# Editing an antibody Fv against a bacterial MPN domain-containing protein

Our target was a bacterial MPN domain-containing protein, or possibly one domain of it: MNVRIPKDGNGRIEGGLDIARIMRKILLRQNKLHRKKEYFWTIGLSVKNDIEYIELLTIGVLNKNNVDPVEVFNFTVAKKCKRIILCHNHPSGDTTPSLPDKHITQKIKKGAEVLNIELLDHLIICEGKEFSSFAALKLL

Our starting binder was this antibody Fv: VH: QVQLVQSGAEVKKPGASVKVSCKAFGYTFTNYTIHWVRQAPGQGLEWVGWINPKGGETNYAQKFQGRVTMTRDTSISTAYMELSRLRSDDTAVYYCARWNDMFNYLDIWGQGTMVTVSS VL: DIQMTQSPSSVSASVGDRVTIACRASESIGYKLNWYQQRPGKAPQLLIYATTILKSGVPSRFSGSGSGTDFTLTINSLQPEDFATYYCQQGKDDSSTFGGGTKLEIK

Modelled complex:
Amino acid sequence: MNVRIPKDGNGRIEGGLDIARIMRKILLRQNKLHRKKEYFWTIGLSVKNDIEYIELLTIGVLNKNNVDPVEVFNFTVAKKCKRIILCHNHPSGDTTPSLPDKHITQKIKKGAEVLNIELLDHLIICEGKEFSSFAALKLL
Amino acid sequence: QVQLVQSGAEVKKPGASVKVSCKAFGYTFTNYTIHWVRQAPGQGLEWVGWINPKGGETNYAQKFQGRVTMTRDTSISTAYMELSRLRSDDTAVYYCARWNDMFNYLDIWGQGTMVTVSS
Amino acid sequence: DIQMTQSPSSVSASVGDRVTIACRASESIGYKLNWYQQRPGKAPQLLIYATTILKSGVPSRFSGSGSGTDFTLTINSLQPEDFATYYCQQGKDDSSTFGGGTKLEIK
């Protein structure tokens, strides 16, 4: 499902904090009950590192069985983006990557390599200002 | 405001060690790798290595392997670089800098610490 | 081990001039080339990342180009504050390798 980019999200992306800030705004649009759900998004970047699209792929606990690489890359290929970022939230507020988070990230990375698409990062956000970056943790 | 603040200038004799500190402000210290880069007077930038504050993992340039140790104290958001068996050609300004893992560049630099090695 | 070579090592120019600085990598680094400006007595500051993308607050007279192994920084219509040393840095991996630098001096 295509997600409306917040008005101040049309600037150039310089790093993970920029994406985390934008995605937290999207998360906070949900009411309190819906923010207890786990959401999984993909973000496609233009060659100038502007956000081209934000897509919500799944709602529910993330694992390798509920994320299809074909679905991950659908908008990426259609929009001719060469760079993508993954993002999901932890309702608990603990942004530590789980083992399922690591497994799905590696699966998607392999698919990106086959397609000549660069997986720049996987971000884990919460309602607070904290976030985790797979790239920064050397897990990408 | 995001910044890195380094310890003050040091004067050392050959054979001694020096430990430079780099304190982070305005961001979550454990989310970003810290790189150390030095610059001898009138010379270019030379990468020394990095430390990942989350787990303490390090990577050192080959030239410094065996003489450099990088550590951190996450309770005070501070990274350290220690260089041992100093020689006169270690005289340089030592910078710490924050690494942007998404695009692989150094986005925030400390003010630099002058280390002078003289007999 | 990726080696970065910059040329020229220095250049003299006047305010208003157009200057180009070259950077070559020993192996392909794709688009992952970054440029820094260092004023005398100051820490370096990022100008351009990903070959062409200006860091926030950097004037549009700066531009970058290239891919693979060959990269160029261009400064159009030099201003007094542009007289500094410029470094390229490869971003292919997390071992920050810099070029030797190019000192831009006022003529």

I'll mark heavy-chain residues H: and light-chain residues L:, leaving target residues unprefixed. Numbering runs sequentially along each chain. Every structure and binding outcome you'll see came from computation rather than experiment.

Let's look at the site. In the middle, H:M102 and H:F103 of CDR-H3 lay against a hydrophobic patch including I13, I85 and L120. Around it were salt bridges: E14 paired with L:K55, E118 with L:K32, and K138 with both H:D101 and L:D94.

## N to M at position H:31

We begin in CDR-H1, where N to M at position H:31 ranked about level with the starting design. The asparagine had hydrogen-bonded to the F131 backbone, whereas methionine rested against that residue. Trading a polar contact for a nonpolar one apparently came out even, and the edit was dropped.

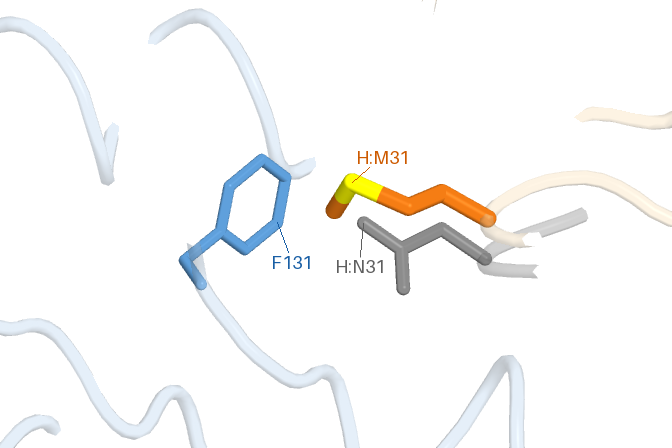
N to M at position H:31 beside F131, with the old side chain gray, the new one orange and the target blue. The close-ups each come from a single predicted structure, whose polar contacts are dashed; the description keeps to bonds found in a majority of the models.

## W to D at position H:50, Y to E at L:31, D to W at L:94

This mutant combined aspartate at H:50, glutamate at L:31 and tryptophan at L:94, and predicted affinity decreased sharply. H:50 let go of K138, and L:31 lost its hydrogen bonds to R83 and E118. The new tryptophan touched K138, but both salt bridges to that lysine disappeared. We can't apportion blame among these edits.

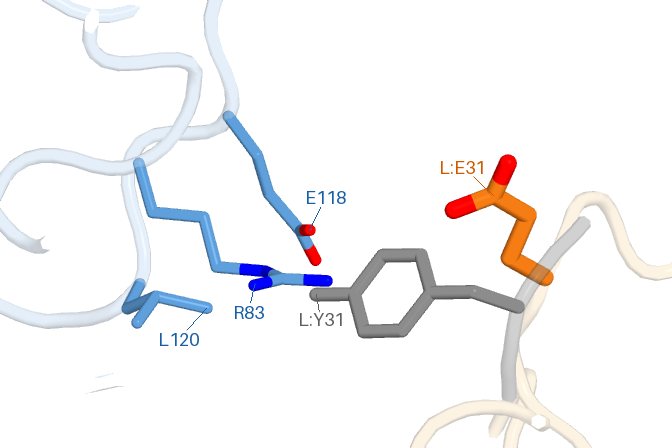
Y to E at position L:31, with R83, E118 and L120.

## I to P at position L:53

In CDR-L2, I to P at position L:53 ranked better and became the current lead. Isoleucine had contacted R12, K48 and N49, while proline kept only R12. The contacts don't explain the gain, though proline may have steadied the loop.

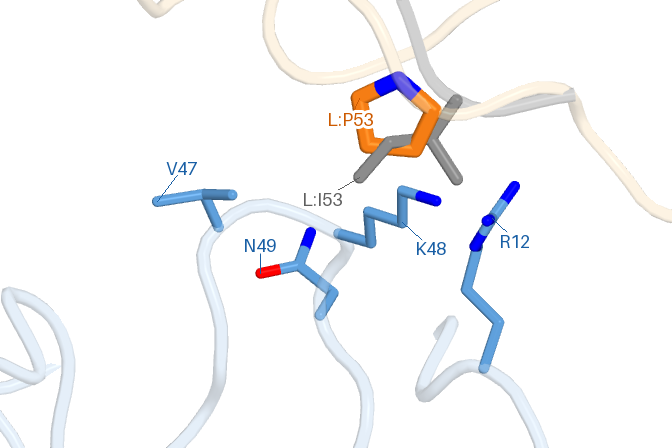
I to P at position L:53, among R12, V47, K48 and N49.

## K to V at position H:54, D to V at H:101, P to D at L:53

With valines at H:54 and H:101 and aspartate at L:53, the mutant was far inferior to the current lead by the score. The valines preserved the packing on A135, A136 and L137, but H:V101 had no charge to offer K138. L:D53 left R12 for a salt bridge with R83, and L:Y49 lost its hold on I13 and E14. The losses presumably outweighed the new pairing.

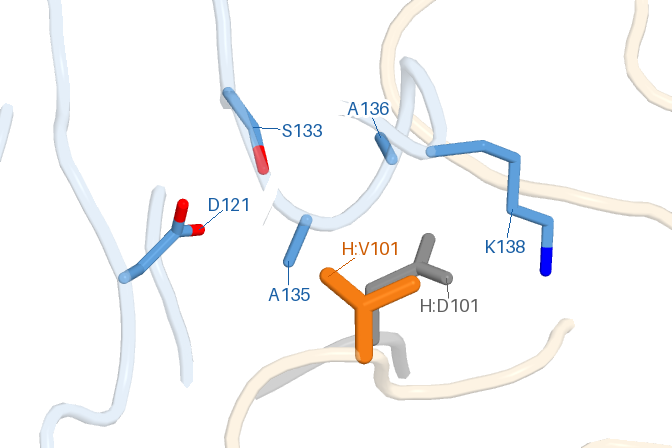
D to V at position H:101, near A135, A136 and K138.

## W to D at position H:50, K to L at H:54, D to W at H:101

Aspartate at H:50, leucine at H:54 and tryptophan at H:101 together ranked far worse. Leucine still met L137, as lysine had. But K138 lost its packing partner at H:50 and its salt bridges to H:101 and L:94, which was probably the costly part.

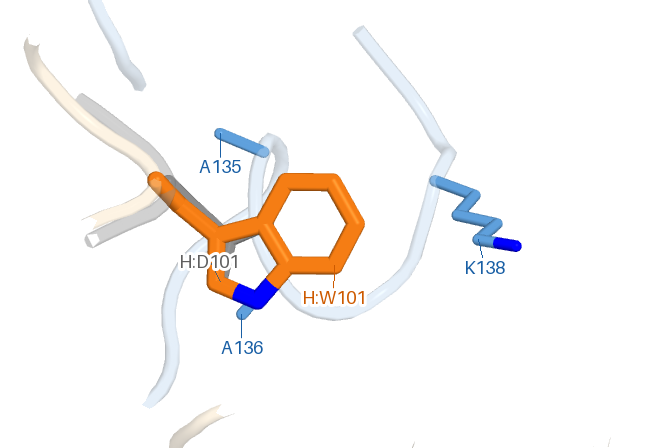
D to W at position H:101, beside A135, A136 and K138.

## N to V at position H:52

Predicted affinity increased with N to V at position H:52, in CDR-H2. The asparagine's hydrogen bond to the A136 backbone gave way to valine packing against K138. Remember that lysine has a long hydrocarbon stem, which may have suited a small nonpolar neighbor. H:V52 joined L:P53 in the current lead.

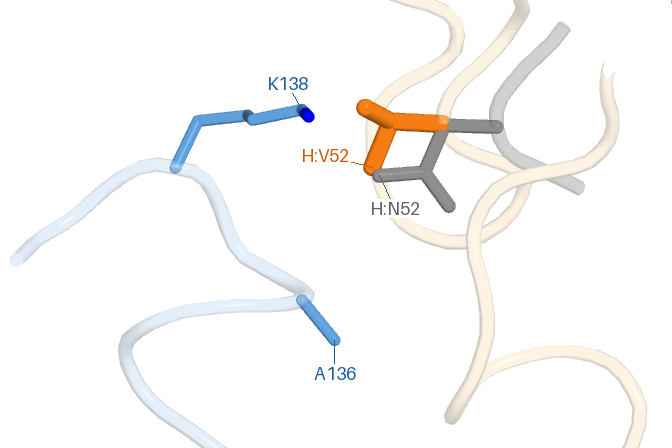
N to V at position H:52, with A136 and K138.

## W to Y at position H:50

W to Y at position H:50 left the ranking essentially unchanged, so tryptophan stayed. Both rings lay against K138, suggesting that the smaller aromatic could do the same job.

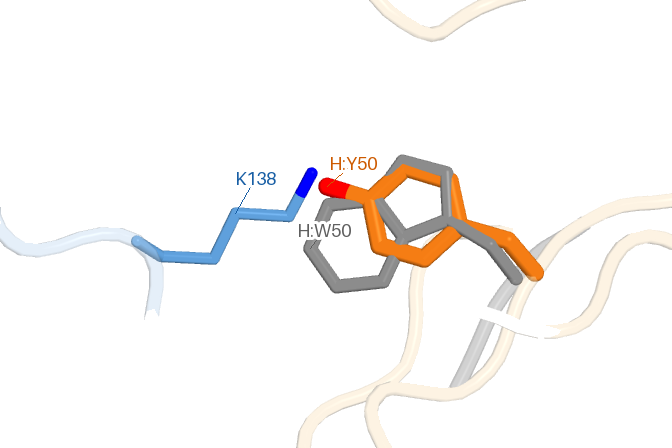
W to Y at position H:50, next to K138.

## S to T at position L:56

Over in CDR-L2, S to T at position L:56 was comparable by the score and wasn't kept. Threonine, which shares serine's hydroxyl, preserved the backbone and side-chain hydrogen bonds to E14. Its extra methyl seemed to add nothing.

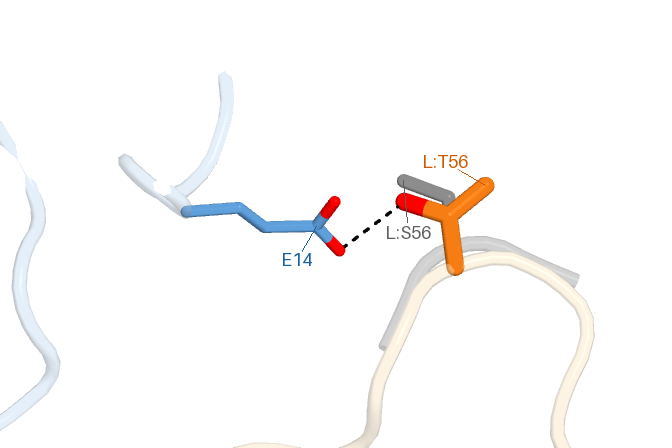
S to T at position L:56, next to E14.

## N to T at position H:31, G to F at H:55, P to S at L:53

Threonine at H:31, phenylalanine at H:55 and serine at L:53 made a mutant that was superior by the score. H:T31 stayed against F131 without asparagine's hydrogen bond. Where glycine had made no lasting contact, H:F55 reached L137, and so now did H:V52. L:S53 only grazed R12, K48 and N49.

Better hydrophobic cover for L137 is a plausible explanation, but none of these edits was tested alone. All three entered the current lead, alongside H:V52.

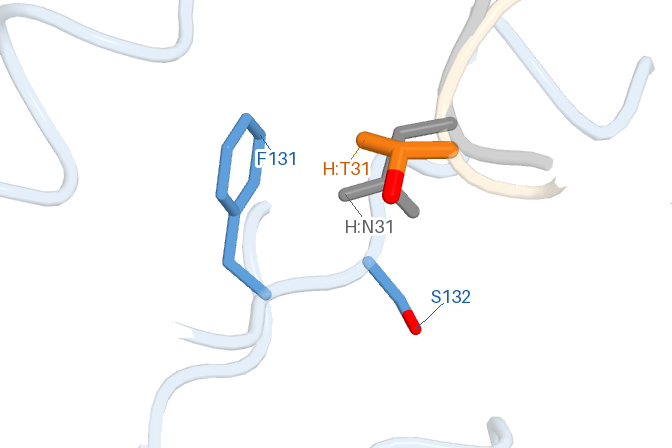
N to T at position H:31, with F131 and S132.

## M to F at position H:102

In CDR-H3, M to F at position H:102 decreased predicted affinity. Phenylalanine kept methionine's contacts and added I13 and D121, and new contacts appeared elsewhere too. However, H:F103 came away from I13 and G15, and H:D101 lost its salt bridge. The rigid ring may have displaced neighbors that flexible methionine had accommodated.

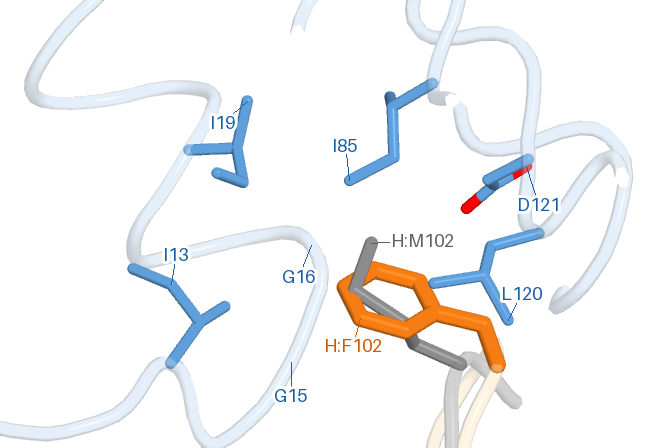
M to F at position H:102, among I13, G15, G16, I85, L120 and D121.

## T to H at position H:31, D to L at H:101, L to R at L:54

Next came histidine at H:31, leucine at H:101 and arginine at L:54, and this mutant ranked far worse. Previously, H:T31 had touched F131, H:D101 had paired with K138, and L:L54 had brushed R12 and E14. The new complex couldn't be modelled reliably, so I can't tell you what became of those contacts.

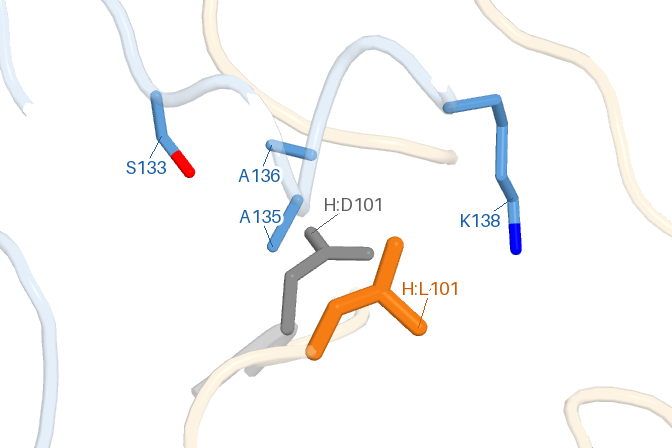
D to L at position H:101, with S133, A135, A136 and K138.

## E to K at position H:57

Reversing a CDR-H2 charge, E to K at position H:57, hardly moved predicted affinity. Glutamate had leaned on K138 without a salt bridge, and lysine made only glancing contact, so this position probably contributed little. The current lead stood.

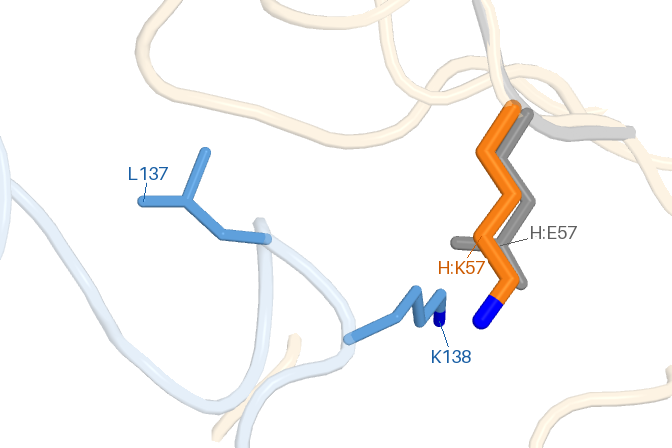
E to K at position H:57, near L137 and K138.

## T to P at position H:33

In CDR-H1, T to P at position H:33 ranked about the same and was set aside. Proline replaced threonine's hydrogen bond to the A136 backbone with packing on that residue, while H:F103 slipped off G15. The compact ring seemed an adequate substitute.

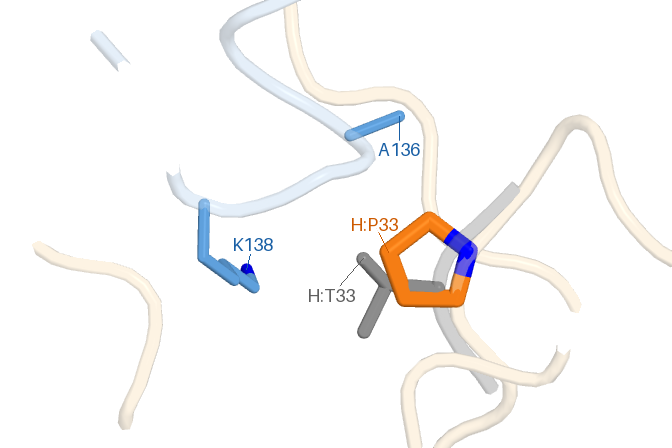
T to P at position H:33, with A136 and K138.

## Y to F at position H:105

Y to F at position H:105 roughly tied with the current lead and did not replace it. Removing the hydroxyl removed a hydrogen bond to the E14 backbone and left only a faint touch. That bond was apparently dispensable, perhaps because other residues still held E14.

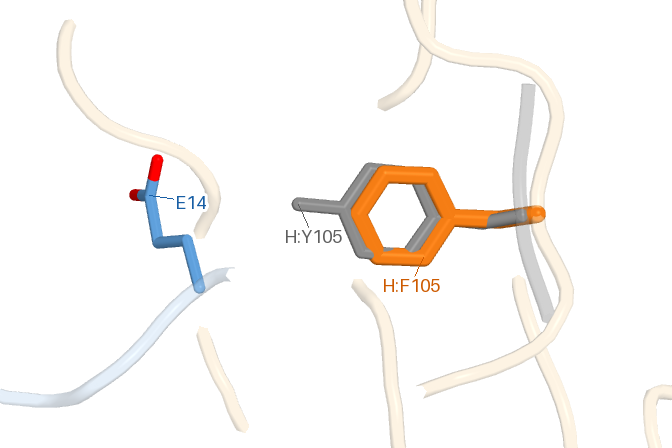
Y to F at position H:105, beside E14.

## T to F at position H:33

With T to F at position H:33, predicted affinity decreased steeply. Phenylalanine gave up the A136 hydrogen bond and pressed against A136 and K138. Meanwhile, H:V52 lost L137 and K138, and the H:D101 salt bridge broke. Since proline had shed the same hydrogen bond harmlessly, bulk was the likelier problem.

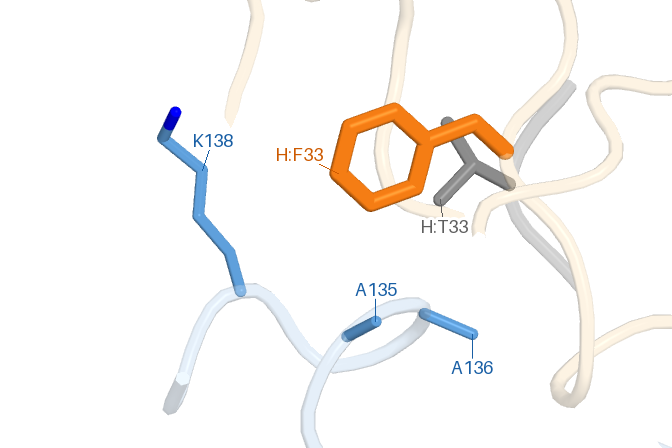
T to F at position H:33, near A135, A136 and K138.

## D to W at position H:101

On its own, D to W at position H:101 was far inferior by the score. Tryptophan kept A135 and A136, reached G16 and F131, and hydrogen-bonded to D121 and S133. Yet the salt bridge to K138 was gone, and H:M102 and H:F103 lost part of their packing. The broader footprint apparently couldn't repay the missing charge and disturbed neighbors.

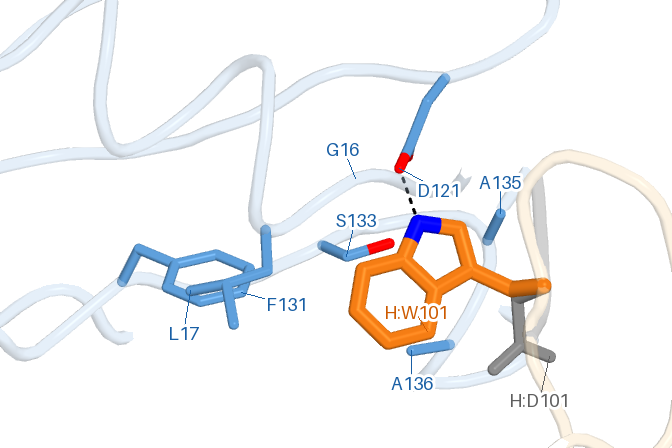
D to W at position H:101, among G16, D121, F131, S133, A135 and A136.

## What this target wants from a binder

The best design carried N to T at position H:31, N to V at H:52, G to F at H:55 and I to S at L:53. It ranked far better than the start, with a confidently predicted interface.

Here is its sequence: VH: QVQLVQSGAEVKKPGASVKVSCKAFGYTFTTYTIHWVRQAPGQGLEWVGWIVPKFGETNYAQKFQGRVTMTRDTSISTAYMELSRLRSDDTAVYYCARWNDMFNYLDIWGQGTMVTVSS VL: DIQMTQSPSSVSASVGDRVTIACRASESIGYKLNWYQQRPGKAPQLLIYATTSLKSGVPSRFSGSGSGTDFTLTINSLQPEDFATYYCQQGKDDSSTFGGGTKLEIK

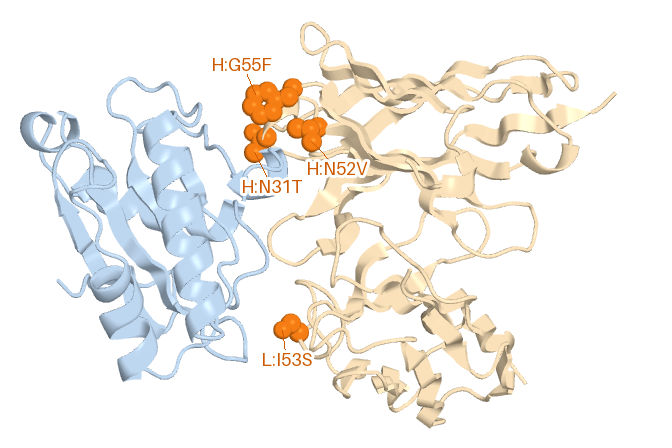
The final complex, with the target pale blue, the binder pale orange and side chains that differ from the start as orange spheres.

So what did the predictions favor? First, they favored aspartate at H:101, paired with K138. Every mutant seen to lose that bridge ranked worse, although other contacts always changed too. Around L137 and K138, they favored an aromatic at H:50, a small hydrophobic residue at H:52 and possibly phenylalanine at H:55.

In the central patch, they preferred flexible methionine at H:102, beside H:F103. The best design also retained L:Y31 and L:K32 at E118, L:K55 and a hydroxyl at L:56 for E14, and L:D94 at K138, though their individual importance wasn't established. H:31, H:57 and H:105 each tolerated a substitution.

The predictions argued against large rings at H:33, H:101 and H:102. Each made new contacts of its own while costing its neighbors theirs, so when you judge an edit here, check what happens to K138 and the CDR-H3 packing.